The target is a DUF6894 domain-containing protein from Sphingomonadales.

Target sequence: MALYHINIRTESHIAECIDVERDDLTGLRLEMARFVGELLRDHAEQIWVDEDWRVDVTDANGAIIYVMHIGANEVGKKGEE

Starting nanobody, numbered sequentially along the chain: QVQLVESGGGLVQPGGSLRLSCAASGFPFILYIMNWYRQVPGQGLEWVTSIGPFGDTKYADSVKGRFTVSRDNPKSTVSLQMNSLKPEDTGVYYCMAKKSSDSDDLHWGQGTQVTVSS

Backbone model:
């Protein structure tokens, strides 16, 4: 069993750190993906505001092990000004 | 409107079982650590158990092996199965939701009475 940090990072408001203890990192990766599905279910409007979510897993010392990026962008906004 | 509503309390004999439930609404439940606390007569508020967003659990020594906490994220509920109940477990049980990164972001329920008496 080792401590891992699951960090949810956005440019806006869903910044969280969730602590878990696991001895199977492959299983943790699957749990991470399922959790991202729940975030999209419960915060569907927010991904369009934030445009990018980064969810990463670090060990107790902060070393990054897994990263997922989830993006949503409106096409055509950039470059019209 | 944030709500935490506990249920399942009651009167039970020593050695019996009860299952408490806490229904949550009005906040992003899956991001919160869910907790059970109890107010025991003649004592202060006592932490009983916690369950994190990924299902990791922690228990007070006094309840380990007898109590089991669980959560159902799609239904926004947390449950506490209490087995081998003792008179010392008598109290008002409160559900509490705390966001892990912000200790000021927490919510309390109204409590449910558990009485263990012969």
């Amino acid at each position: 069993m080792a401590l891992y940090h699951i960090n949810i990072r956005t440019e806006s408001h869903i910044a969280e750190c969730i602590d878990v203890e696991r001895d199977d990192l492959t299983g943790l990766r699957l749990e991470m993906a399922r959790f991202v599905g729940e975030l999209l279910r419960d915060h569907a409007e927010q991904i369009w505001v934030d445009e990018d979510w980064r969810v990463d897993v670090t060990d107790a010392n902060g070393a990054i092990i897994y990263v997922m990026h989830i993006g949503a962008n409106e096409v055509g906004k950039k470059g019209e000004e | 409107q944030v709500q935490l509503v506990e249920s399942g309390g009651g009167l039970v004999q020593p050695g019996g079982s009860l299952r408490l439930s806490c229904a949550a609404s009005g906040f992003p439940f899956i991001l919160y650590i869910m907790n059970w606390y109890r107010q025991v007569p003649g004592q202060g508020l006592e932490w009983v158990t916690s369950i994190g967003p990924f299902g990791d659990t922690k228990y007070a020594d006094s309840v380990k092996g007898r109590f089991t906490v669980s959560r159902d994220n799609p239904k926004s509920t947390v449950s506490l199965q209490m087995n081998s109940l003792k008179p010392e477990d008598t109290g008002v049980y409160y559900c509490m939701a705390k966001k892990s990164s912000d200790s000021d972001d927490l919510h309390w329920g109204q409590g449910t009475q558990v009485t263990v008496s012969s």

All structures and outcomes here come from computational prediction, and real binding may differ.

## Round 1

Mutating the binder's phenylalanine 54 to tyrosine, aspartate 56 to arginine and serine 101 to histidine makes for a much worse predicted binder. In the starting template, Phe54 of CDR2 lies against target Ile6, Ile18, Val20, Glu31, Met32 and Phe35. Asp56 forms a salt bridge with target Arg22, and Ser101 of CDR3 hydrogen-bonds to target Glu16. The variant has no reliable pose. Repulsion between arginines is plausible, but the three effects cannot be separated.

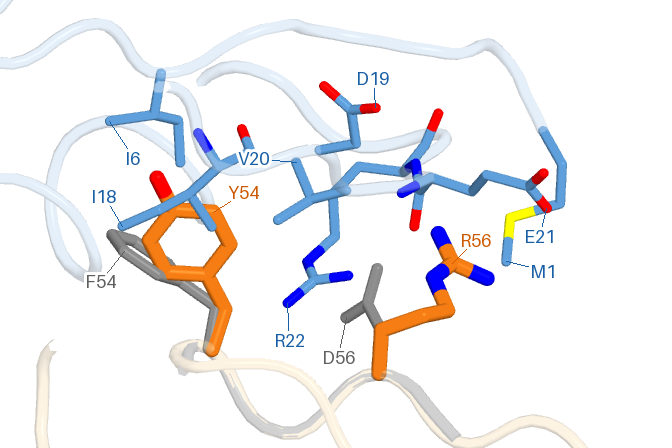
Phenylalanine 54 to tyrosine and aspartate 56 to arginine, overlaid on the template pose near target Ile18, Val20 and Arg22, with old side chains gray, new ones orange and target residues blue. Only one of the repeated predictions is pictured each time, with dashes for its possible hydrogen bonds; a bond that most other predictions lack is treated as absent in the text.

## Round 2

If aspartate 56 is mutated to glutamate, binding is probably severely compromised. Besides pairing with target Arg22, Asp56 touches Val20 and hydrogen-bonds to the Glu21 backbone. Glutamate keeps the charge yet yields no dependable pose, suggesting that side-chain length matters.

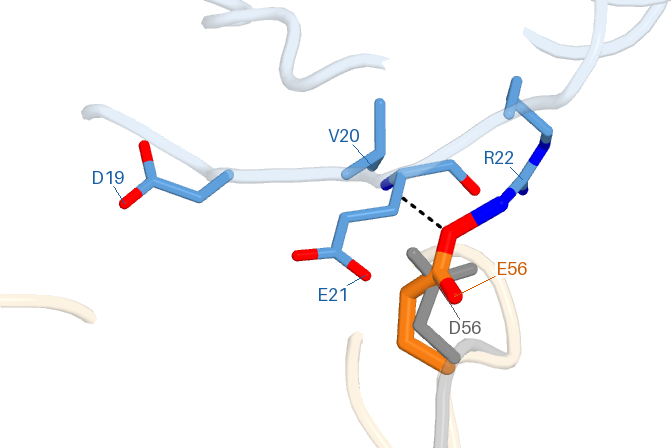
Aspartate 56 to glutamate beside target Val20, Glu21 and Arg22.

## Round 3

When lysine 99 is mutated to tyrosine, predicted affinity falls. This CDR3 lysine rests against target Glu16, whereas the variant's placement is uncertain. Losing a positive charge beside that carboxylate is a likely cause.

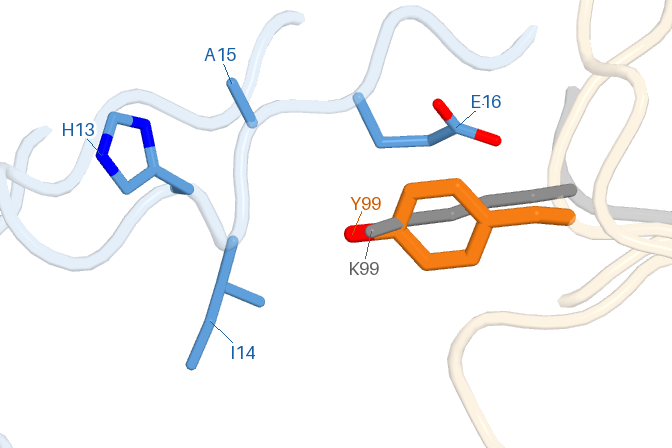
Lysine 99 to tyrosine near target Ile14 and Glu16.

## Round 4

Against the template, leucine 31 to asparagine, proline 53 to tyrosine and serine 101 to alanine are predicted to leave a far poorer binder. Leu31 of CDR1 contacts target Glu16 and Phe35, and Pro53 contacts Ile18. No convincing pose emerges. Added polarity, added bulk or the loss of the Ser101 hydroxyl could each contribute.

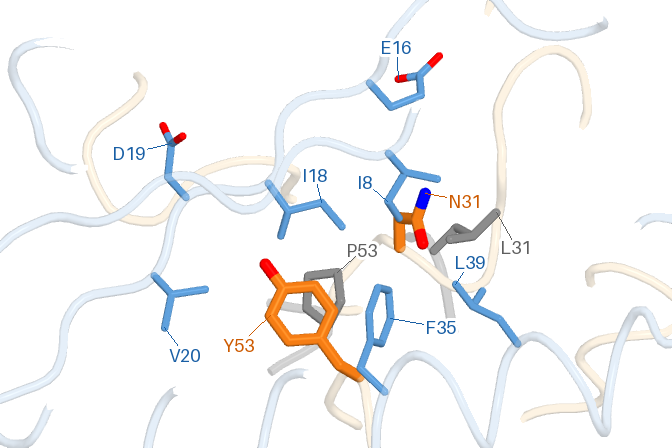
Leucine 31 to asparagine and proline 53 to tyrosine near target Glu16, Ile18 and Phe35.

## Round 5

For the variant with proline 28 to isoleucine, aspartate 56 to threonine and serine 101 to tyrosine, predicted affinity is much lower. Pro28 only grazes target His43, so disturbing the polar contacts to Arg22 and Glu16 seems the likelier reason that the model cannot place this variant.

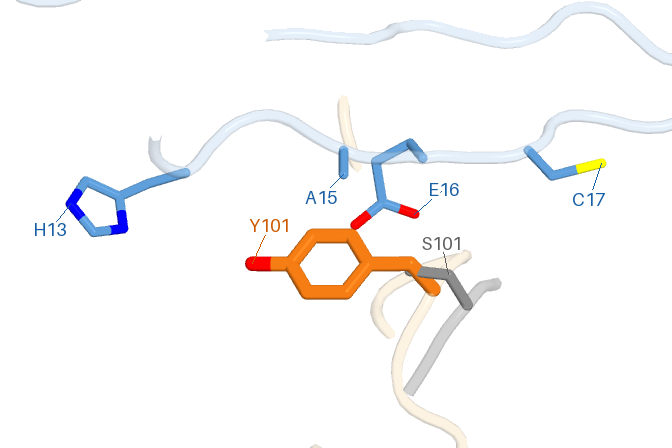
Serine 101 to tyrosine, overlaid on the template pose near target Glu16 and Cys17.

## Round 6

Where leucine 31 is mutated to histidine, predicted affinity drops sharply. Leucine's contacts with target Glu16 and Phe35 give way to an unresolved pose. The more polar imidazole may be a poor partner for Phe35.

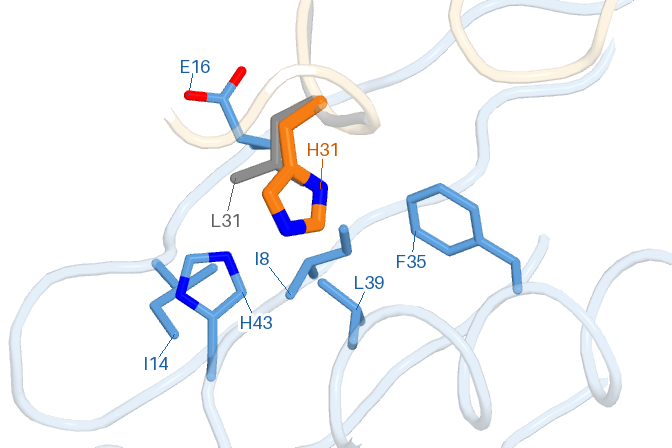
Leucine 31 to histidine, overlaid on the template pose near target Glu16, Phe35 and Leu39.

## Round 7

Leucine 31 to isoleucine, proline 53 to glycine and serine 101 to glycine together make for a much worse predicted binder, without a trustworthy pose. The glycines remove side chains that meet target Ile18 and Glu16 and may loosen both loops. Isoleucine's own effect remains unknown.

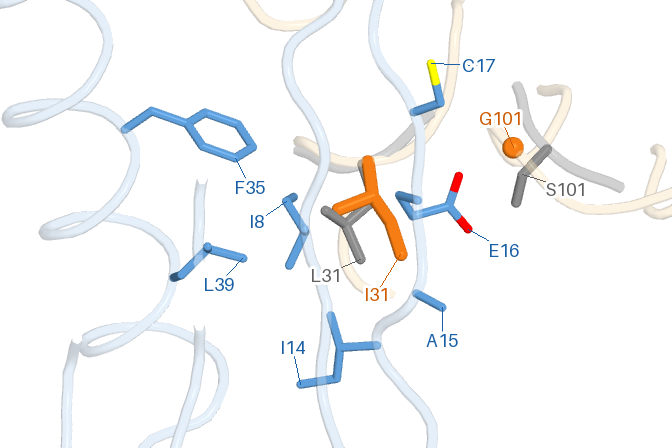
Leucine 31 to isoleucine and serine 101 to glycine, overlaid on the template pose near target Glu16 and Phe35.

## Round 8

If serine 103 is mutated to proline, binding is probably improved. Neither residue touches the target consistently, so contacts do not explain the gain, although proline may stiffen CDR3. This variant becomes the template.

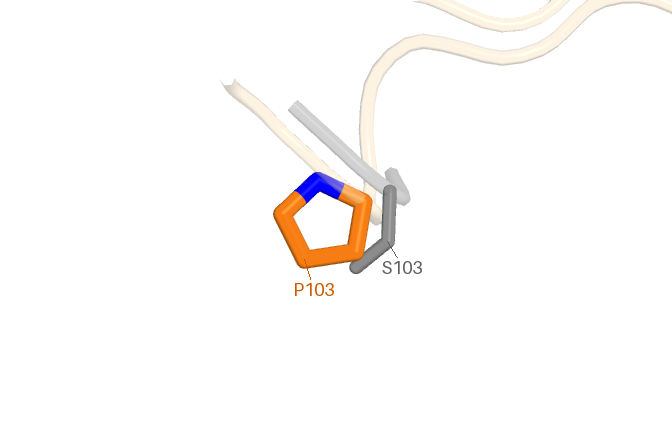
Serine 103 to proline, with no target residue close enough to draw.

## Round 9

When phenylalanine 54 is mutated to glutamine, predicted affinity falls steeply. The ring spans target strand residues Ile6, Ile18 and Val20 and helix residues Glu31 and Phe35. The variant has no reliable pose, probably because a flexible, polar side chain fills this largely hydrophobic site poorly.

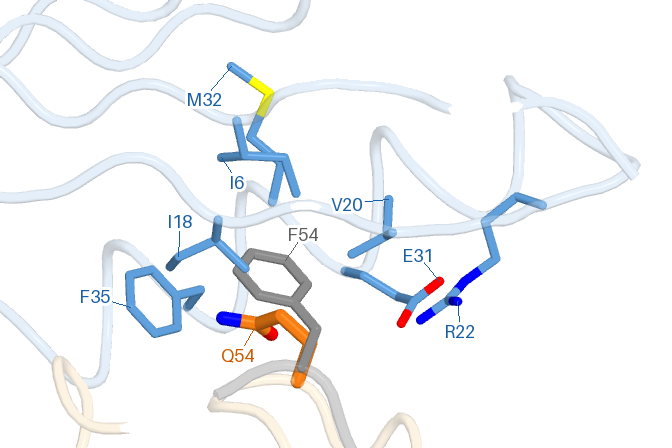
Phenylalanine 54 to glutamine, overlaid on the template pose near target Ile6, Ile18, Val20 and Phe35.

## Round 10

Aspartate 56 to glycine, serine 100 to asparagine and serine 101 to arginine are predicted to leave a far poorer binder. Both serines hydrogen-bond to target Glu16, and Ser100 also bonds to the Cys17 backbone. Larger residues may not fit there, while glycine cannot pair with Arg22. The pose is too uncertain to distinguish these causes.

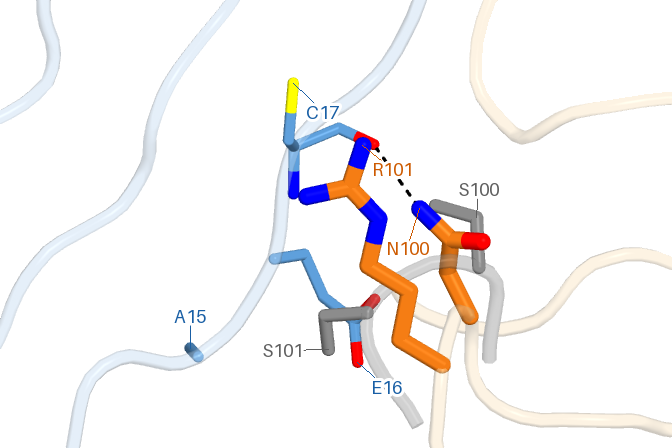
Serine 100 to asparagine and serine 101 to arginine near target Glu16 and Cys17.

## Round 11

With leucine 31 to phenylalanine, lysine 99 to arginine and aspartate 104 to serine, predicted affinity is higher. In the template, Leu31 touches target Phe35 and Leu39; Phe31 also reaches Ile14, Glu16 and His43. Arg99 turns a simple contact with Glu16 into a salt bridge, while position 104 makes no lasting contact either way.

Binder Ser100 gains packing against target Ile18 but loses a hydrogen bond to Glu16. The hydrogen bonds from the Phe54 backbone to target Arg22 and from Asp56 to the target Glu21 backbone also disappear. Broader packing and charge pairing may outweigh these losses, though no mutation is isolated. All three enter the template.

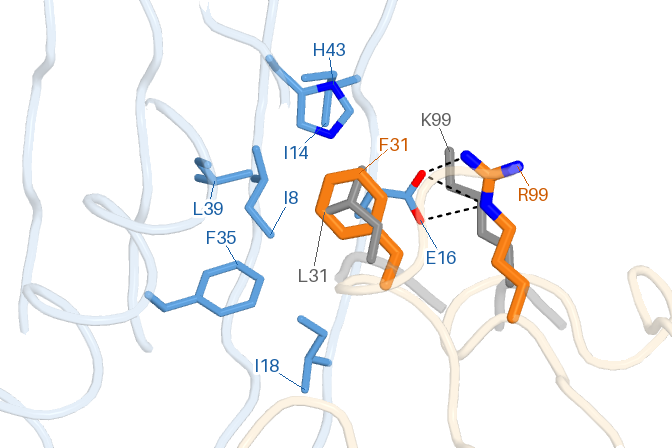
Leucine 31 to phenylalanine and lysine 99 to arginine near target Ile14, Glu16, Phe35 and Leu39.

## Round 12

Where phenylalanine 31 is mutated to tryptophan, serine 100 to asparagine and serine 101 to aspartate, predicted affinity drops sharply. No dependable pose remains. Tryptophan may overfill the site by target Ile14 and Leu39, asparagine may crowd Ile18, and aspartate replaces a hydrogen-bond donor to Glu16 with a like charge.

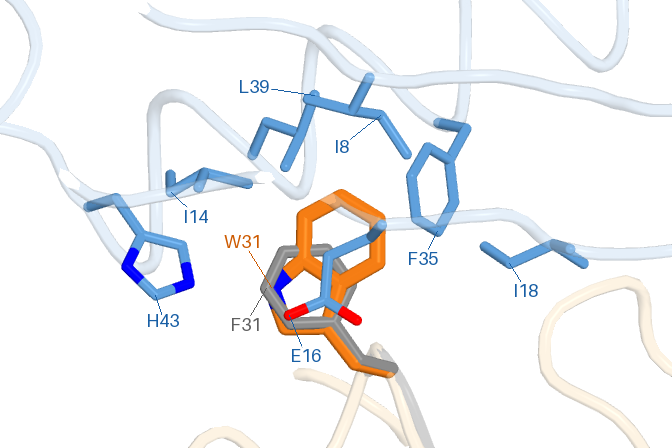
Phenylalanine 31 to tryptophan, overlaid on the template pose near target Ile14, Phe35 and Leu39.

## Round 13

Glycine 52 to serine makes for a worse predicted binder. Neither residue holds a target contact, and binder Asp56 even regains its hydrogen bond to the target Glu21 backbone. The contacts leave the decline unexplained; CDR2 may need glycine's backbone freedom.

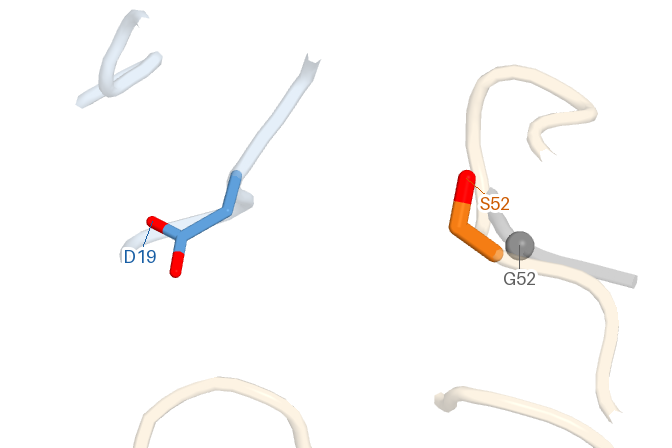
Glycine 52 to serine near target Asp19.

## Round 14

If glycine 55 is mutated to serine, serine 100 to alanine and leucine 106 to lysine, binding is probably about the same. Ala100 packs against target Ile18 as serine does, suggesting that the hydroxyl is now dispensable. Positions 55 and 106 make no consistent contact. The template stays unchanged.

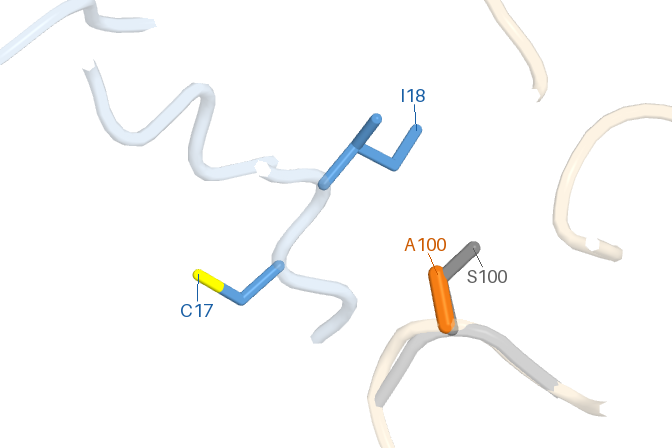
Serine 100 to alanine beside target Cys17 and Ile18.

## Round 15

When isoleucine 30 is mutated to leucine, glycine 55 to serine and serine 100 to alanine, predicted affinity rises. Leu30 in CDR1 keeps isoleucine's contacts with target Phe35, Glu38 and Leu39 and extends along the helix to Asp42. Ala100 still meets Ile18, and Ser55 has no regular partner. Those two mutations also appear in the neutral round 14, which points to Leu30, although Lys106 could have masked a gain there. All three are carried forward.

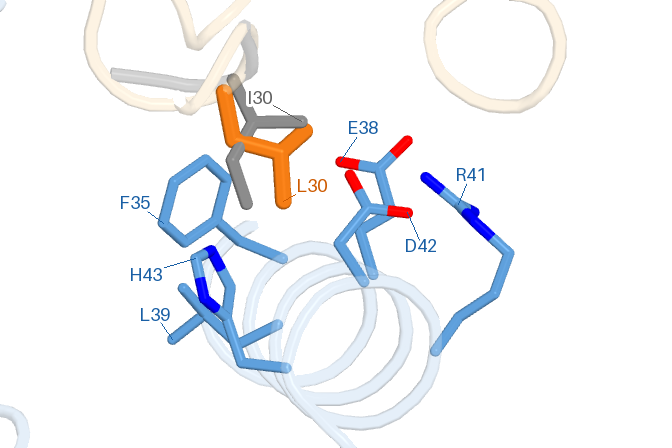
Isoleucine 30 to leucine beside target Phe35, Glu38, Leu39 and Asp42.

## Round 16

Leucine 30 to tyrosine, arginine 99 to lysine and alanine 100 to asparagine are predicted to leave a far poorer binder, with no convincing pose. The larger residues may crowd the target helix and Ile18, and lysine may not reproduce arginine's salt bridge with Glu16.

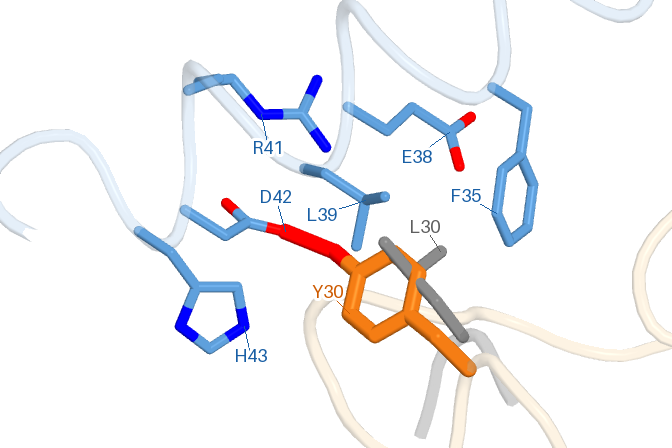
Leucine 30 to tyrosine near target Phe35, Glu38, Leu39 and Asp42.

## Round 17

With leucine 30 to arginine, phenylalanine 54 to arginine and serine 101 to isoleucine, predicted affinity is much lower. The model cannot place the variant. Charges replace hydrophobic side chains that flank target Phe35, and isoleucine lacks the hydroxyl that bonds to Glu16; any of these could be responsible.

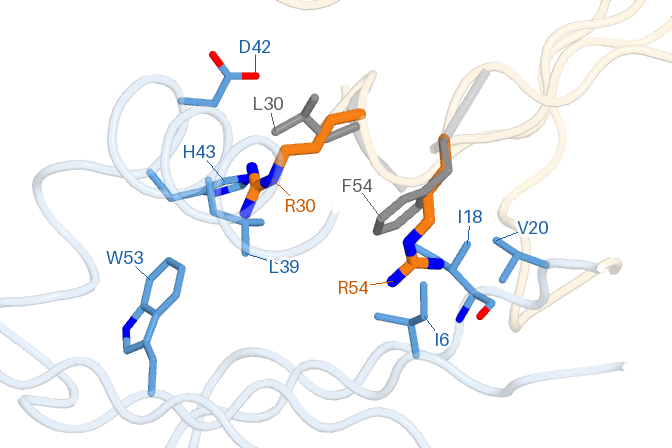
Leucine 30 to arginine and phenylalanine 54 to arginine, overlaid on the template pose near target Ile18, Val20, Leu39 and Asp42.

## Round 18

Where arginine 99 is mutated to asparagine, predicted affinity drops sharply. The salt bridge with target Glu16 dwindles to a glancing contact, and binder Ala100 loses its packing on Ile18. A new hydrogen bond from Ser101 to the target Cys17 backbone apparently cannot compensate. As in round 3, position 99 seems to need a long, positive side chain.

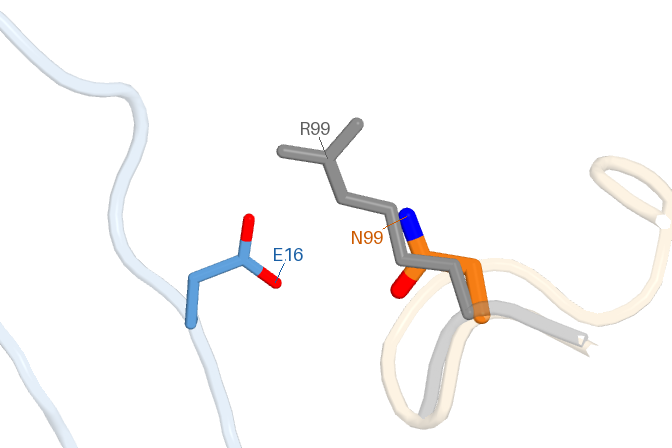
Arginine 99 to asparagine beside target Glu16.

## What the predictions favor

The best design is the round 15 template, predicted to bind far better than the start and with a confidently modelled interface. It carries Leu30, Phe31, Ser55, Arg99, Ala100, Pro103 and Ser104.

Final sequence: QVQLVESGGGLVQPGGSLRLSCAASGFPFLFYIMNWYRQVPGQGLEWVTSIGPFSDTKYADSVKGRFTVSRDNPKSTVSLQMNSLKPEDTGVYYCMAKRASDPSDLHWGQGTQVTVSS

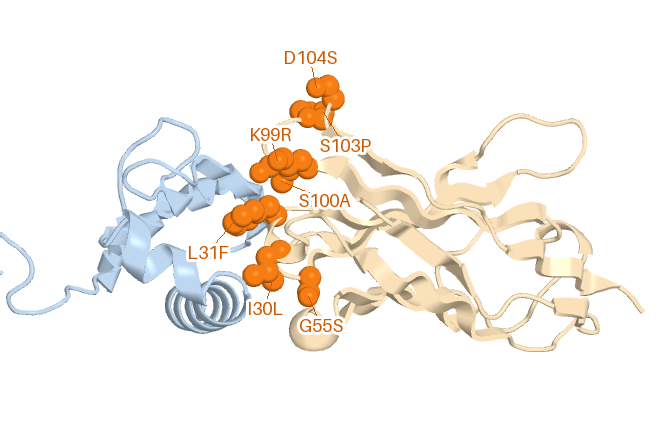
The final complex, with the target pale blue, the binder pale orange and the mutated side chains as orange spheres.

The predictions favor a hydrophobic center. Binder Phe54 covers target Ile6, Ile18, Val20 and Phe35, Leu30 lies along the helix from Phe35 to Asp42, and Phe31 meets Ile14, Glu16 and Leu39. The compact Pro53 and Ala100 rest against target Ile18.

Around this center, they favor polar partners of the right length: Asp56 for target Arg22, and Arg99 and Ser101 for target Glu16. In the framework, Asn73 hydrogen-bonds to target Glu38 and Pro74 touches Arg41, though neither is tested. Without contacting the target, glycine is preferred to serine at binder position 52, and proline to serine at 103.

Single mutations argue against histidine at 31, glutamine at 54, glutamate at 56 and uncharged residues at 99. Asparagine at 100 and every replacement of Ser101 occur only in combinations predicted to bind much worse, so the case for avoiding them is less certain.